# Side-chain substitutions in a nanobody designed against a DUF3263 protein

An arginine near the C-terminus of the target stands out in this helical site, because the starting nanobody's CDR3 loop meets it with backbone hydrogen bonds, packing and a salt bridge. The target is a DUF3263 domain-containing protein from Dermabacteraceae. All structures and binding effects here are computed, not measured, and may be mistaken.

Target sequence: MTDAPDPTEPGEPTGLSDDARALIDLESRTFRSVGAKEKRIRDELGLTSIQYHVRLNRLLDDPAALAYAPALINRLRERRR

Starting nanobody (VHH): EVQLVESGGGLVQPGRSLTLSCAASGFTFSNYLMGWYRQAPGKQRELVAAIKDGTTDYADSVKGRFTISRDNAKNSIYLQMNSLRPEDTALYYCARILYPTLSGDVVWGQGTQVTVSS

This is the structural model for those sequences.
Amino acid sequence: MTDAPDPTEPGEPTGLSDDARALIDLESRTFRSVGAKEKRIRDELGLTSIQYHVRLNRLLDDPAALAYAPALINRLRERRR
Amino acid sequence: EVQLVESGGGLVQPGRSLTLSCAASGFTFSNYLMGWYRQAPGKQRELVAAIKDGTTDYADSVKGRFTISRDNAKNSIYLQMNSLRPEDTALYYCARILYPTLSGDVVWGQGTQVTVSS
């Protein structure tokens, strides 16, 4: 009997999906231009700029995102007041 | 001065339609991510629809029922709400949504109430 290899075990439960973490990590990076950032959003995340920014705005209200990247999330929340 | 003014809210029966309007002043909204949030009493606000450069995005709870649109000549966005349900009852806000690579903070309107009840 052969079992298929288990391709991935989840890491520690964080309450934050891999896709959400990747988005937050990208937002934490510095880019030379808006165009460069939008290219990386497309190439690394497979998202349009609108999809990215909509998801970012929803993450600003997610406690798991705050726990993951408190400095970034708090800084962005101050601009949304 | 940057302002957003919503209108079009009201009391409607389930299954009916309603159109919300949002007029912007003090900026040309065409290059900004604009959208509609809603907030029911005791709940967190929810981004339900967004638009930039002819591209739209919707919350799953409203897909297929709500349509966001833009009229650049009137510096306005709209939310067409079809097949309304009681759970759509909320205060609806127009917003200039956070877009970190552009200048400008979020701008909120004062809100327009939508109540869906028999």
């Amino acid at each position: 009997m052969t079992d298929a290899p288990d391709p991935t075990e989840p890491g520690e439960p964080t309450g934050l999906s891999d896709d959400a973490r990747a988005l937050i990590d990208l937002e934490s990076r510095t880019f030379r231009s808006v165009g460069a950032k939008e290219k990386r959003i497309r190439d690394e995340l497979g998202l349009t700029s609108i999809q990215y920014h909509v998801r970012l705005n929803r993450l600003l209200d997610d406690p798991a995102a705050l726990a993951y990247a408190p400095a970034l999330i708090n800084r962005l929340r101050e601009r949304r007041r | 001065e940057v302002q957003l003014v919503e209108s079009g809210g009201g009391l409607v029966q389930p299954g009916r339609s309603l159109t919300l309007s949002c007029a912007a002043s003090g900026f040309t909204f065409s290059n900004y991510l604009m959208g509609w949030y809603r907030q029911a009493p005791g709940k967190q606000r929810e981004l339900v629809a967004a638009i930039k450069d002819g591209t739209t995005d919707y919350a799953d709870s409203v897909k297929g029922r709500f349509t966001i649109s833009r009229d650049n000549a009137k510096n306005s966005i709209y939310l067409q709400m079809n097949s309304l349900r009681p759970e759509d009852t909320a205060l609806y806000y127009c917003a200039r949504i956070l877009y970190p690579t552009l200048s400008g903070d979020v701008v909120w309107g004062q809100g327009t109430q939508v109540t869906v009840s028999s």

Numbering runs sequentially along each chain and follows no antibody scheme. The arginine is target R79. Elsewhere, binder L33, T55 and D57 lie against a patch formed by target I50, H53 and V54, while binder I97 and L98 meet target N57. Each trial makes substitutions in the baseline, the best design so far, and they are carried forward only if the variant ranks higher.

## Trial 1: I97T + Y99F

In CDR3, I97 rests on target N57, while Y99 lies against target H53 and hydrogen-bonds to E38 and S49. The variant ranks lower and cannot be placed reliably on the target. Losing hydrophobic bulk at 97 or the hydroxyl at 99 could be responsible, but the trial does not separate them.

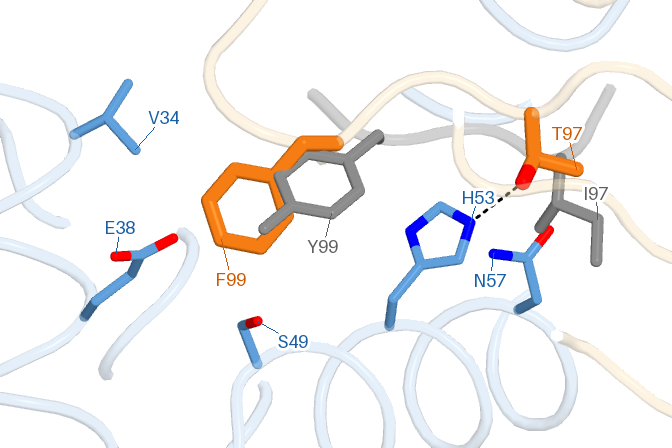
I97T + Y99F with target E38, S49, H53 and N57, showing old side chains in gray, new ones in orange and target residues in blue. The close-ups each come from a single predicted structure, whose polar contacts are dashed; a bond that most other predictions lack is treated as absent in the text.

## Trial 2: Y58Q

Binder Y58, in CDR2, only grazes target R58. With glutamine there, the rank is essentially unchanged. The new residue makes no lasting contact, and the salt bridge from binder D105 to target R79 disappears. The aromatic ring probably contributes little.

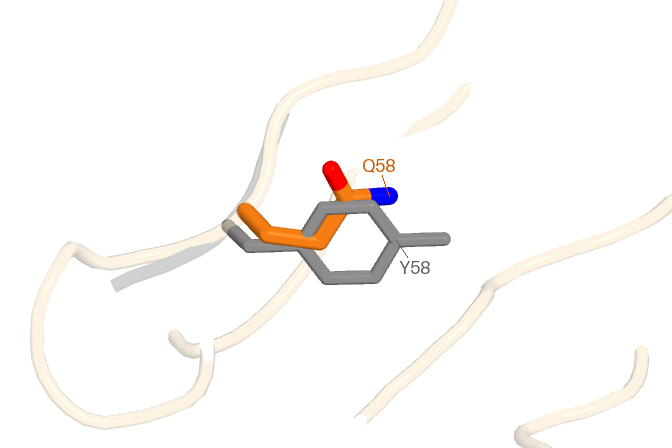
Y58Q, with no target residue near enough to be drawn.

## Trial 3: A59W + P100D

A59 in CDR2 brushes target R58. P100 in CDR3 sits against target E27, L56 and L76, and its backbone hydrogen-bonds to R79. The pair ranks about level with the baseline. W59 leans on target R58, while D100 forms a salt bridge with target K37 and a backbone bond to H53. It also approaches target E27, so repulsion between the acids may offset these gains.

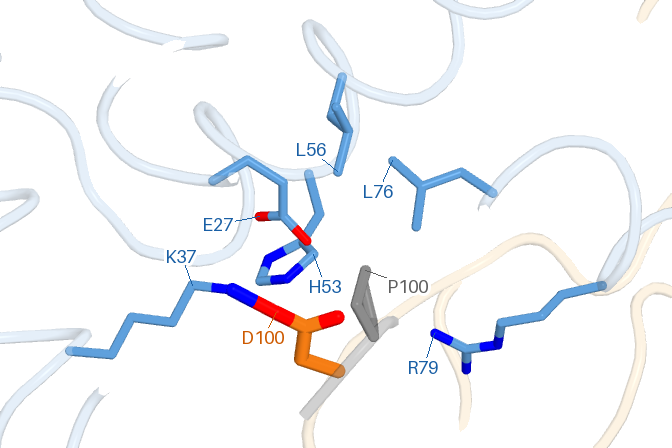
P100D among target E27, K37, H53, L56, L76 and R79.

## Trial 4: L98I + Y99D

Binder L98 contacts target L76 and R79 and bonds through its backbone to N57; its neighbor Y99 engages target E38, S49 and H53. The ranking hardly moves. I98 keeps the backbone bond and now contacts R79 and R80, while D99 both touches and hydrogen-bonds to H53. This new bond may help compensate for the missing ring.

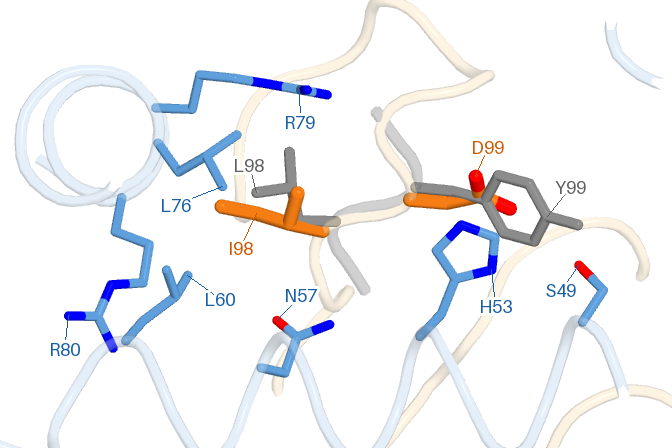
L98I + Y99D beside target S49, H53, N57, L76, R79 and R80.

## Trial 5: Y99G

Glycine removes the side chain that covers target H53 and bonds to E38 and S49. This design ranks far lower, and no dependable binding mode emerges. Since aspartate is tolerated in trial 4, the likely problem is the absence of any side chain against H53, or a more flexible loop.

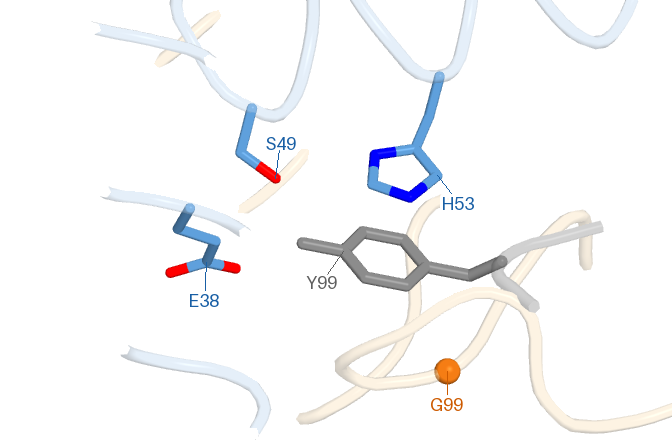
Y99G laid onto the earlier design's pose, with target E38, S49 and H53.

## Trial 6: P100T

Threonine replaces the proline that lies against target E27, L56 and L76. The variant ranks higher and becomes the baseline. T100 hydrogen-bonds to target E27, K37 and H53, and its backbone bond moves from R79 to H53. A neutral hydroxyl can both donate and accept hydrogen bonds, which plausibly suits these mixed charges better than aspartate does. Elsewhere, binder L33 shifts from target I50 to V54, binder K52 reaches I50, and binder Y99 loses its bond to E38.

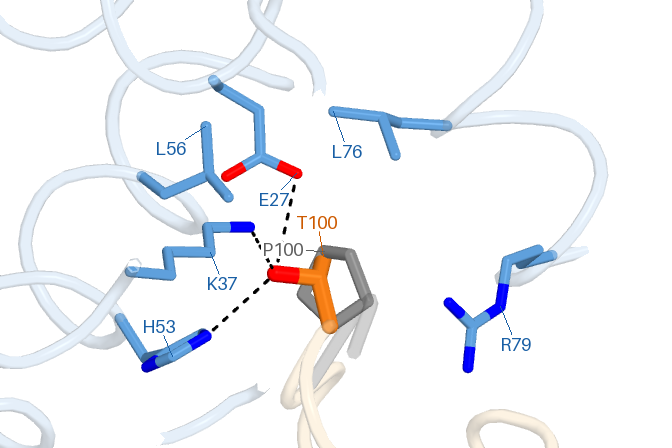
P100T with target E27, K37, H53, L56, L76 and R79.

## Trial 7: L33I + G104A

L33 in CDR1 now lies on target H53 and V54, and G104 in CDR3 makes only glancing contact with target R79. Together the substitutions rank far lower, leaving the complex without a reliable model. Branching nearer the backbone at 33 or an added methyl at 104 might disturb the fit.

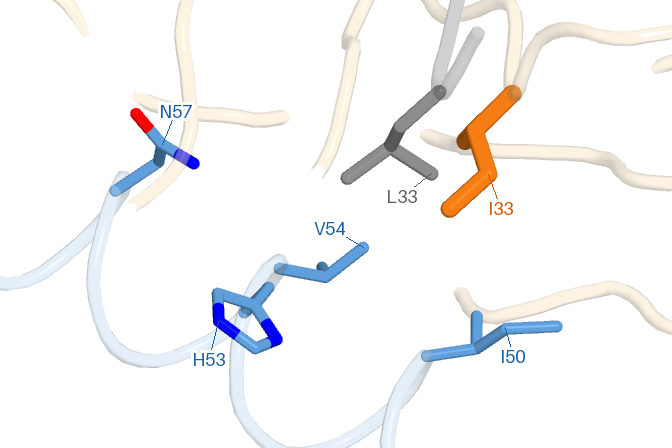
L33I facing target I50, H53, V54 and N57.

## Trial 8: I97L

The isoleucine resting on target N57 becomes its isomer, leucine. This ranks higher, and I97L is carried forward. L97 touches the same residue, so the contacts do not explain the gain; its shape may simply fit more comfortably.

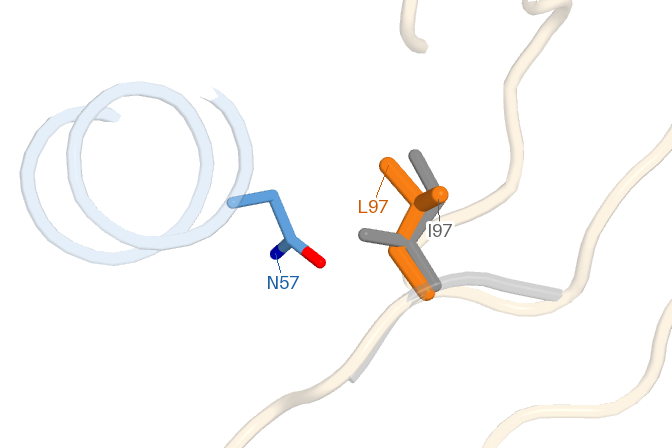
I97L next to target N57.

## Trial 9: T100P + G104E

Binder T100 bonds to target E27, K37 and H53, and in this baseline the G104 backbone bonds to target R79. The combination ranks lower. P100 only skims H53, E104 scarcely reaches R79, and binder L98 leaves target L76. Loss of the threonine's hydrogen bonds is a plausible contributor, though it is not tested alone.

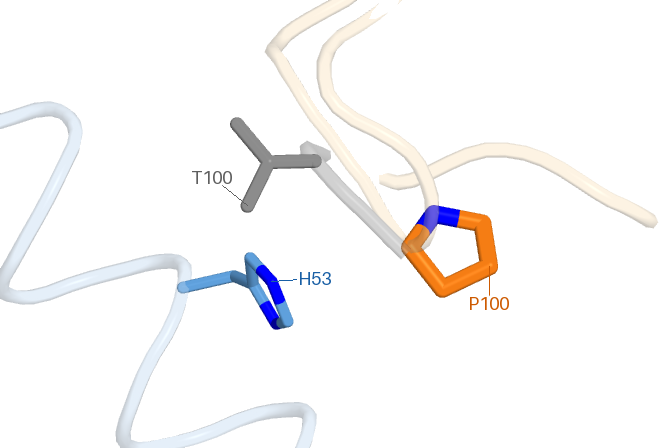
T100P near target H53, with the old binder laid onto the new pose.

## Trial 10: T100P + S103D

The threonine bonded to target E27, K37 and H53 again becomes proline, alongside a change at S103, a CDR3 residue with no persistent target contact. The result ranks far lower. P100 settles against target H53 and L56 with a backbone bond to R79, whereas D103 merely grazes R79. The added charge finds no salt bridge, which may compound the loss of the hydroxyl.

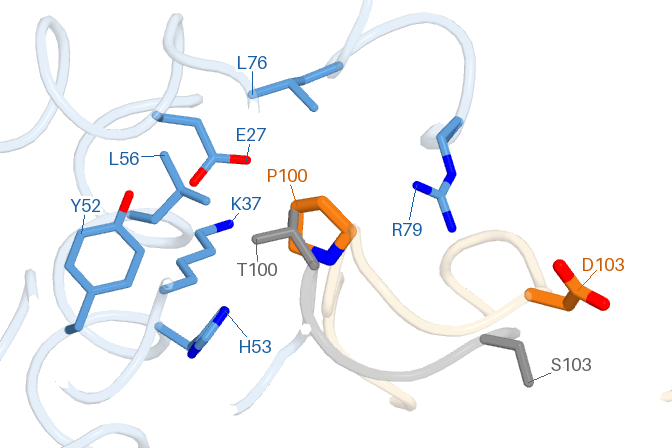
T100P + S103D with target E27, K37, H53, L56 and R79.

## Trial 11: L33M

A longer, unbranched side chain replaces the leucine on target H53 and V54. Methionine ranks far lower. It touches the same residues, but binder framework residues Q44 and W108 lose their hydrogen bonds to the backbones of target D61 and R80, respectively. The shape at 33 may therefore influence how the whole nanobody sits.

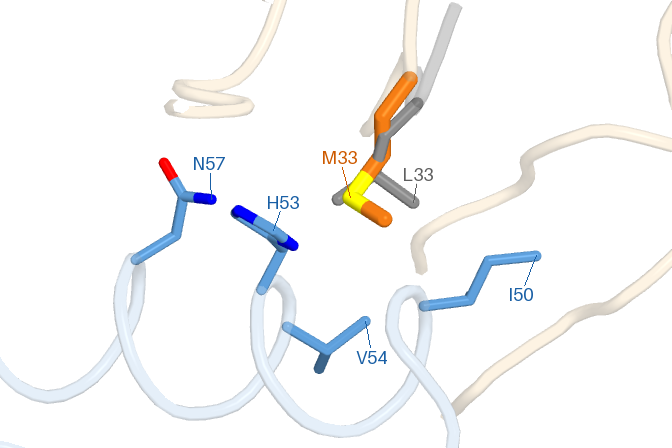
L33M beside target I50, H53, V54 and N57.

## Trial 12: Y99V + T100P

Binder Y99 bonds to target S49 and covers H53, while T100 bonds to target E27, K37 and H53. Changing both leaves the rank about the same. V99 stays on H53, and P100 recovers its original seat against E27, L56 and L76, with the backbone bond to R79. This fuller packing may explain why proline is tolerated here, in contrast to trials 9 and 10.

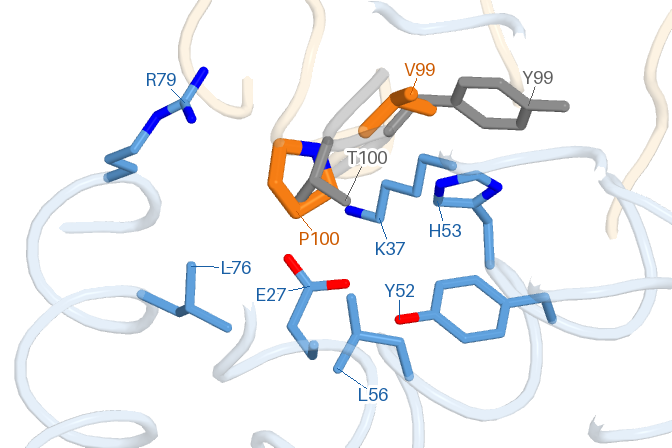
Y99V + T100P with target E27, K37, H53, L56, L76 and R79.

## Trial 13: Y99W + G104E

Y99 lies against target S49 and H53, hydrogen-bonding to the serine, and the G104 backbone bonds to target R79. The pair ranks higher, and both substitutions enter the baseline. W99 gives up the hydrogen bond but spreads across S49, I50 and H53, while E104 retains the backbone bond. The broader ring is a plausible source of the gain, although neither substitution is isolated.

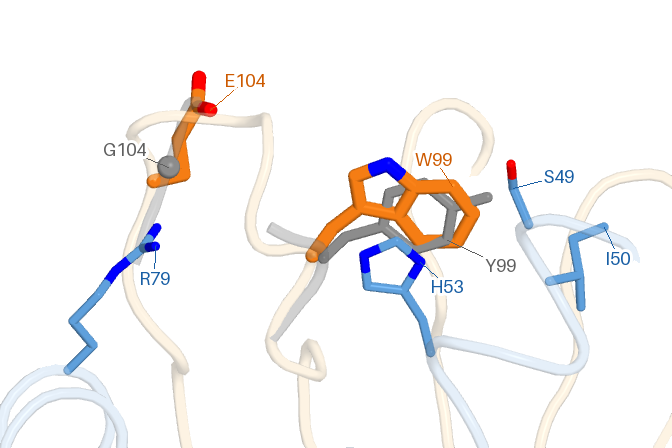
Y99W + G104E with target S49, I50, H53 and R79.

## Trial 14: W99T + V106D

W99 spans target S49, I50 and H53. V106, also in CDR3, contacts target R79 and R80 and pairs backbone to backbone with R79. This variant ranks far lower. T99 reaches only H53, and although D106 gains a salt bridge with R80, binder S103 and W108 lose hydrogen bonds to R79 and R80. The new charge pair apparently cannot make up for the lost packing and bonds.

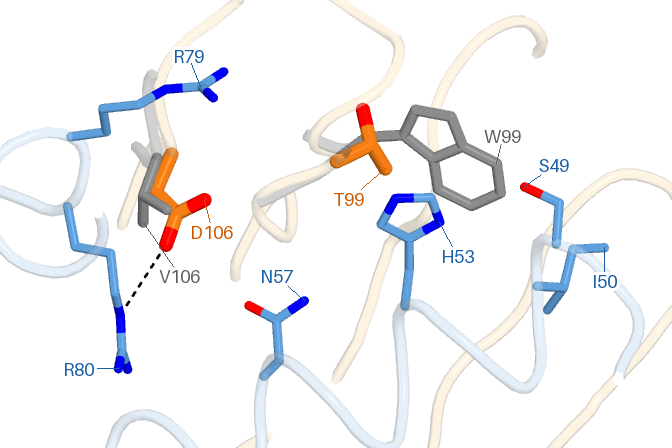
W99T + V106D with target S49, I50, H53, R79 and R80.

## Trial 15: L97T

The leucine against target N57 gives way to a smaller, polar threonine. The design ranks far lower and has no well-defined placement. Position 97 seems to need hydrophobic bulk, which could also account for trial 1.

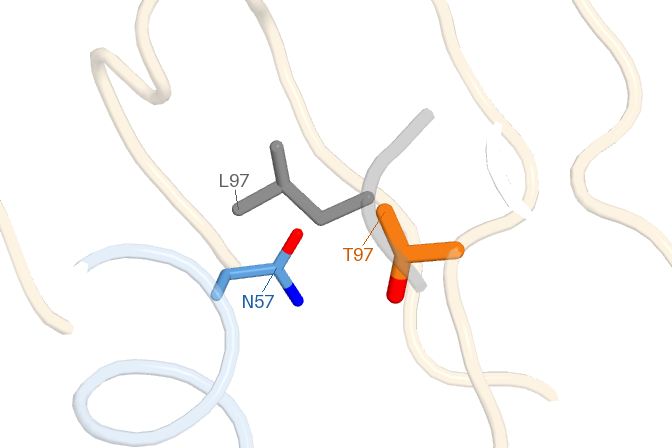
L97T beside target N57.

## Trial 16: L97N

The same leucine on target N57 becomes asparagine, similar in outline but ending in an amide. It ranks far lower, with no trustworthy model of the complex. This suggests that nonpolar character matters at 97, even opposite a polar target residue.

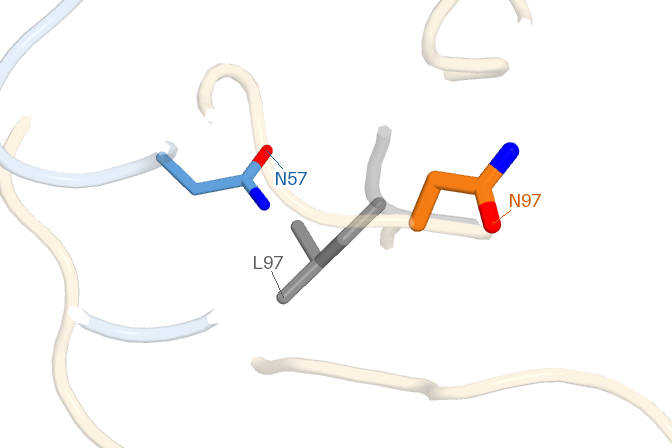
L97N laid onto the earlier design's pose, next to target N57.

## Trial 17: L33T + L102N

Binder L33 rests on target H53 and V54, and L102 in CDR3 bonds to target R79 through its backbone. The double substitution ranks far lower, and its position on the target is uncertain. A need for leucine at 33 would agree with trials 7 and 11, but L102N may also contribute.

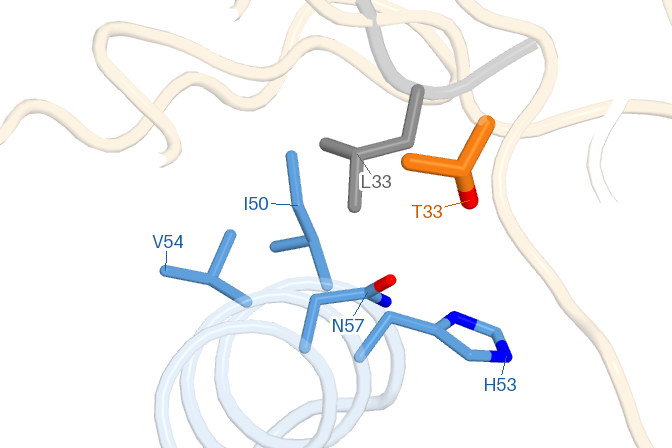
L33T facing target I50, H53, V54 and N57.

## Trial 18: T55S

Serine removes a methyl group from T55, a CDR2 residue touching target I50. The two designs rank about equally, so the baseline keeps threonine. S55 still contacts I50, suggesting that the methyl is dispensable.

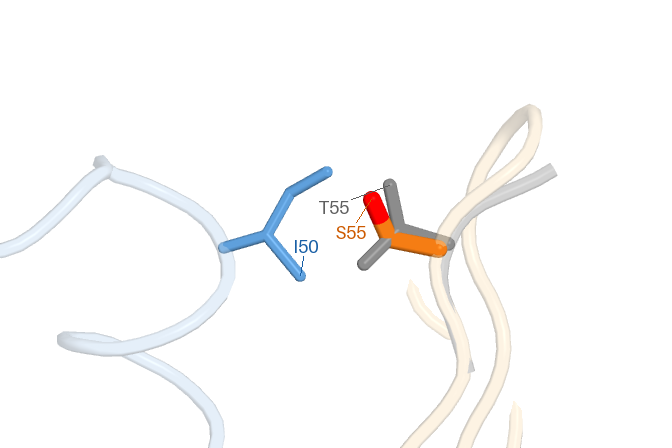
T55S next to target I50.

## Trial 19: F29I + S103M

F29 in CDR1 has no stable contact with the target, while the S103 backbone now bonds to target R79. The variant ranks higher, and both substitutions are kept. I29 likewise makes no stable contact and M103 preserves the backbone bond, so the contacts offer no explanation. Either change might act through loop conformation.

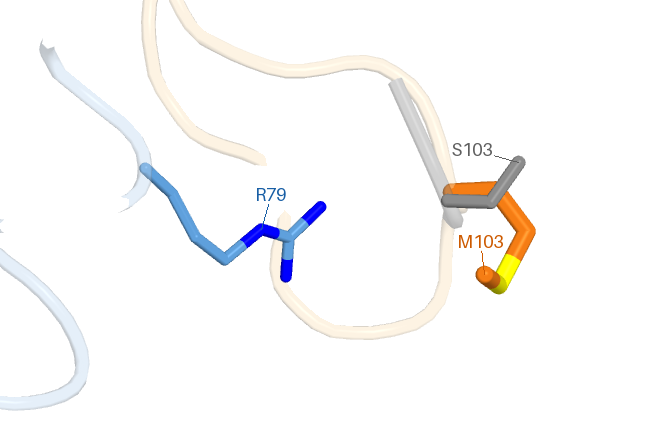
S103M beside target R79.

## The final design and what the target favors

The best design comes from trial 19 and carries F29I + I97L + Y99W + P100T + S103M + G104E. It ranks far higher than the starting nanobody, and its interface is predicted with confidence.

Final sequence: EVQLVESGGGLVQPGRSLTLSCAASGFTISNYLMGWYRQAPGKQRELVAAIKDGTTDYADSVKGRFTISRDNAKNSIYLQMNSLRPEDTALYYCARLLWTTLMEDVVWGQGTQVTVSS

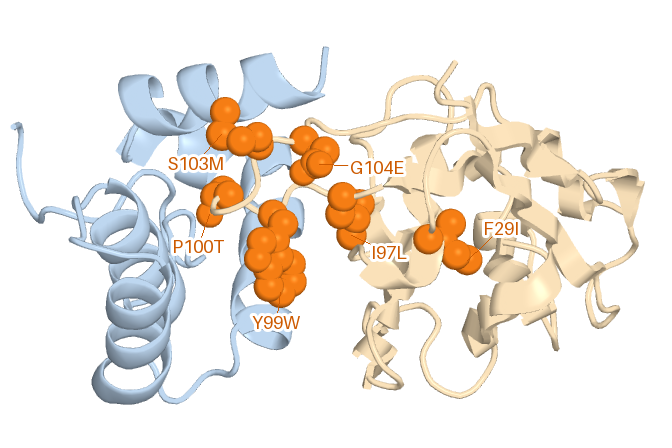
The whole final complex, with the target in pale blue, the binder in pale orange and side chains that differ from the start as orange spheres.

The predictions favor a binder whose CDR3 carries most of the interface. Target R79 is held by the backbones of binder residues 102, 103, 104 and 106 and by a salt bridge from D105, so loop shape probably matters there. The framework adds support, with binder R45 pairing with target D61 and binder W108 meeting target R80.

Among binder side chains, the predictions favor a hydrophobic residue at 97 against target N57, with leucine the best tried. At 100 they favor threonine, whose neutral hydroxyl suits target E27, K37 and H53. Position 99 appears to need a side chain on H53: smaller ones are tolerated in some combinations, but the best design uses tryptophan, which also covers S49 and I50. Leucine is preferred at 33, on target H53 and V54, since every variant replacing it ranks far lower.

The same predictions argue against polar residues at 97, glycine at 99 and methionine at 33. They also give little reason to add acids merely because the site is rich in basic residues: the variants with new salt bridges to target K37 or R80 rank no higher than their baselines.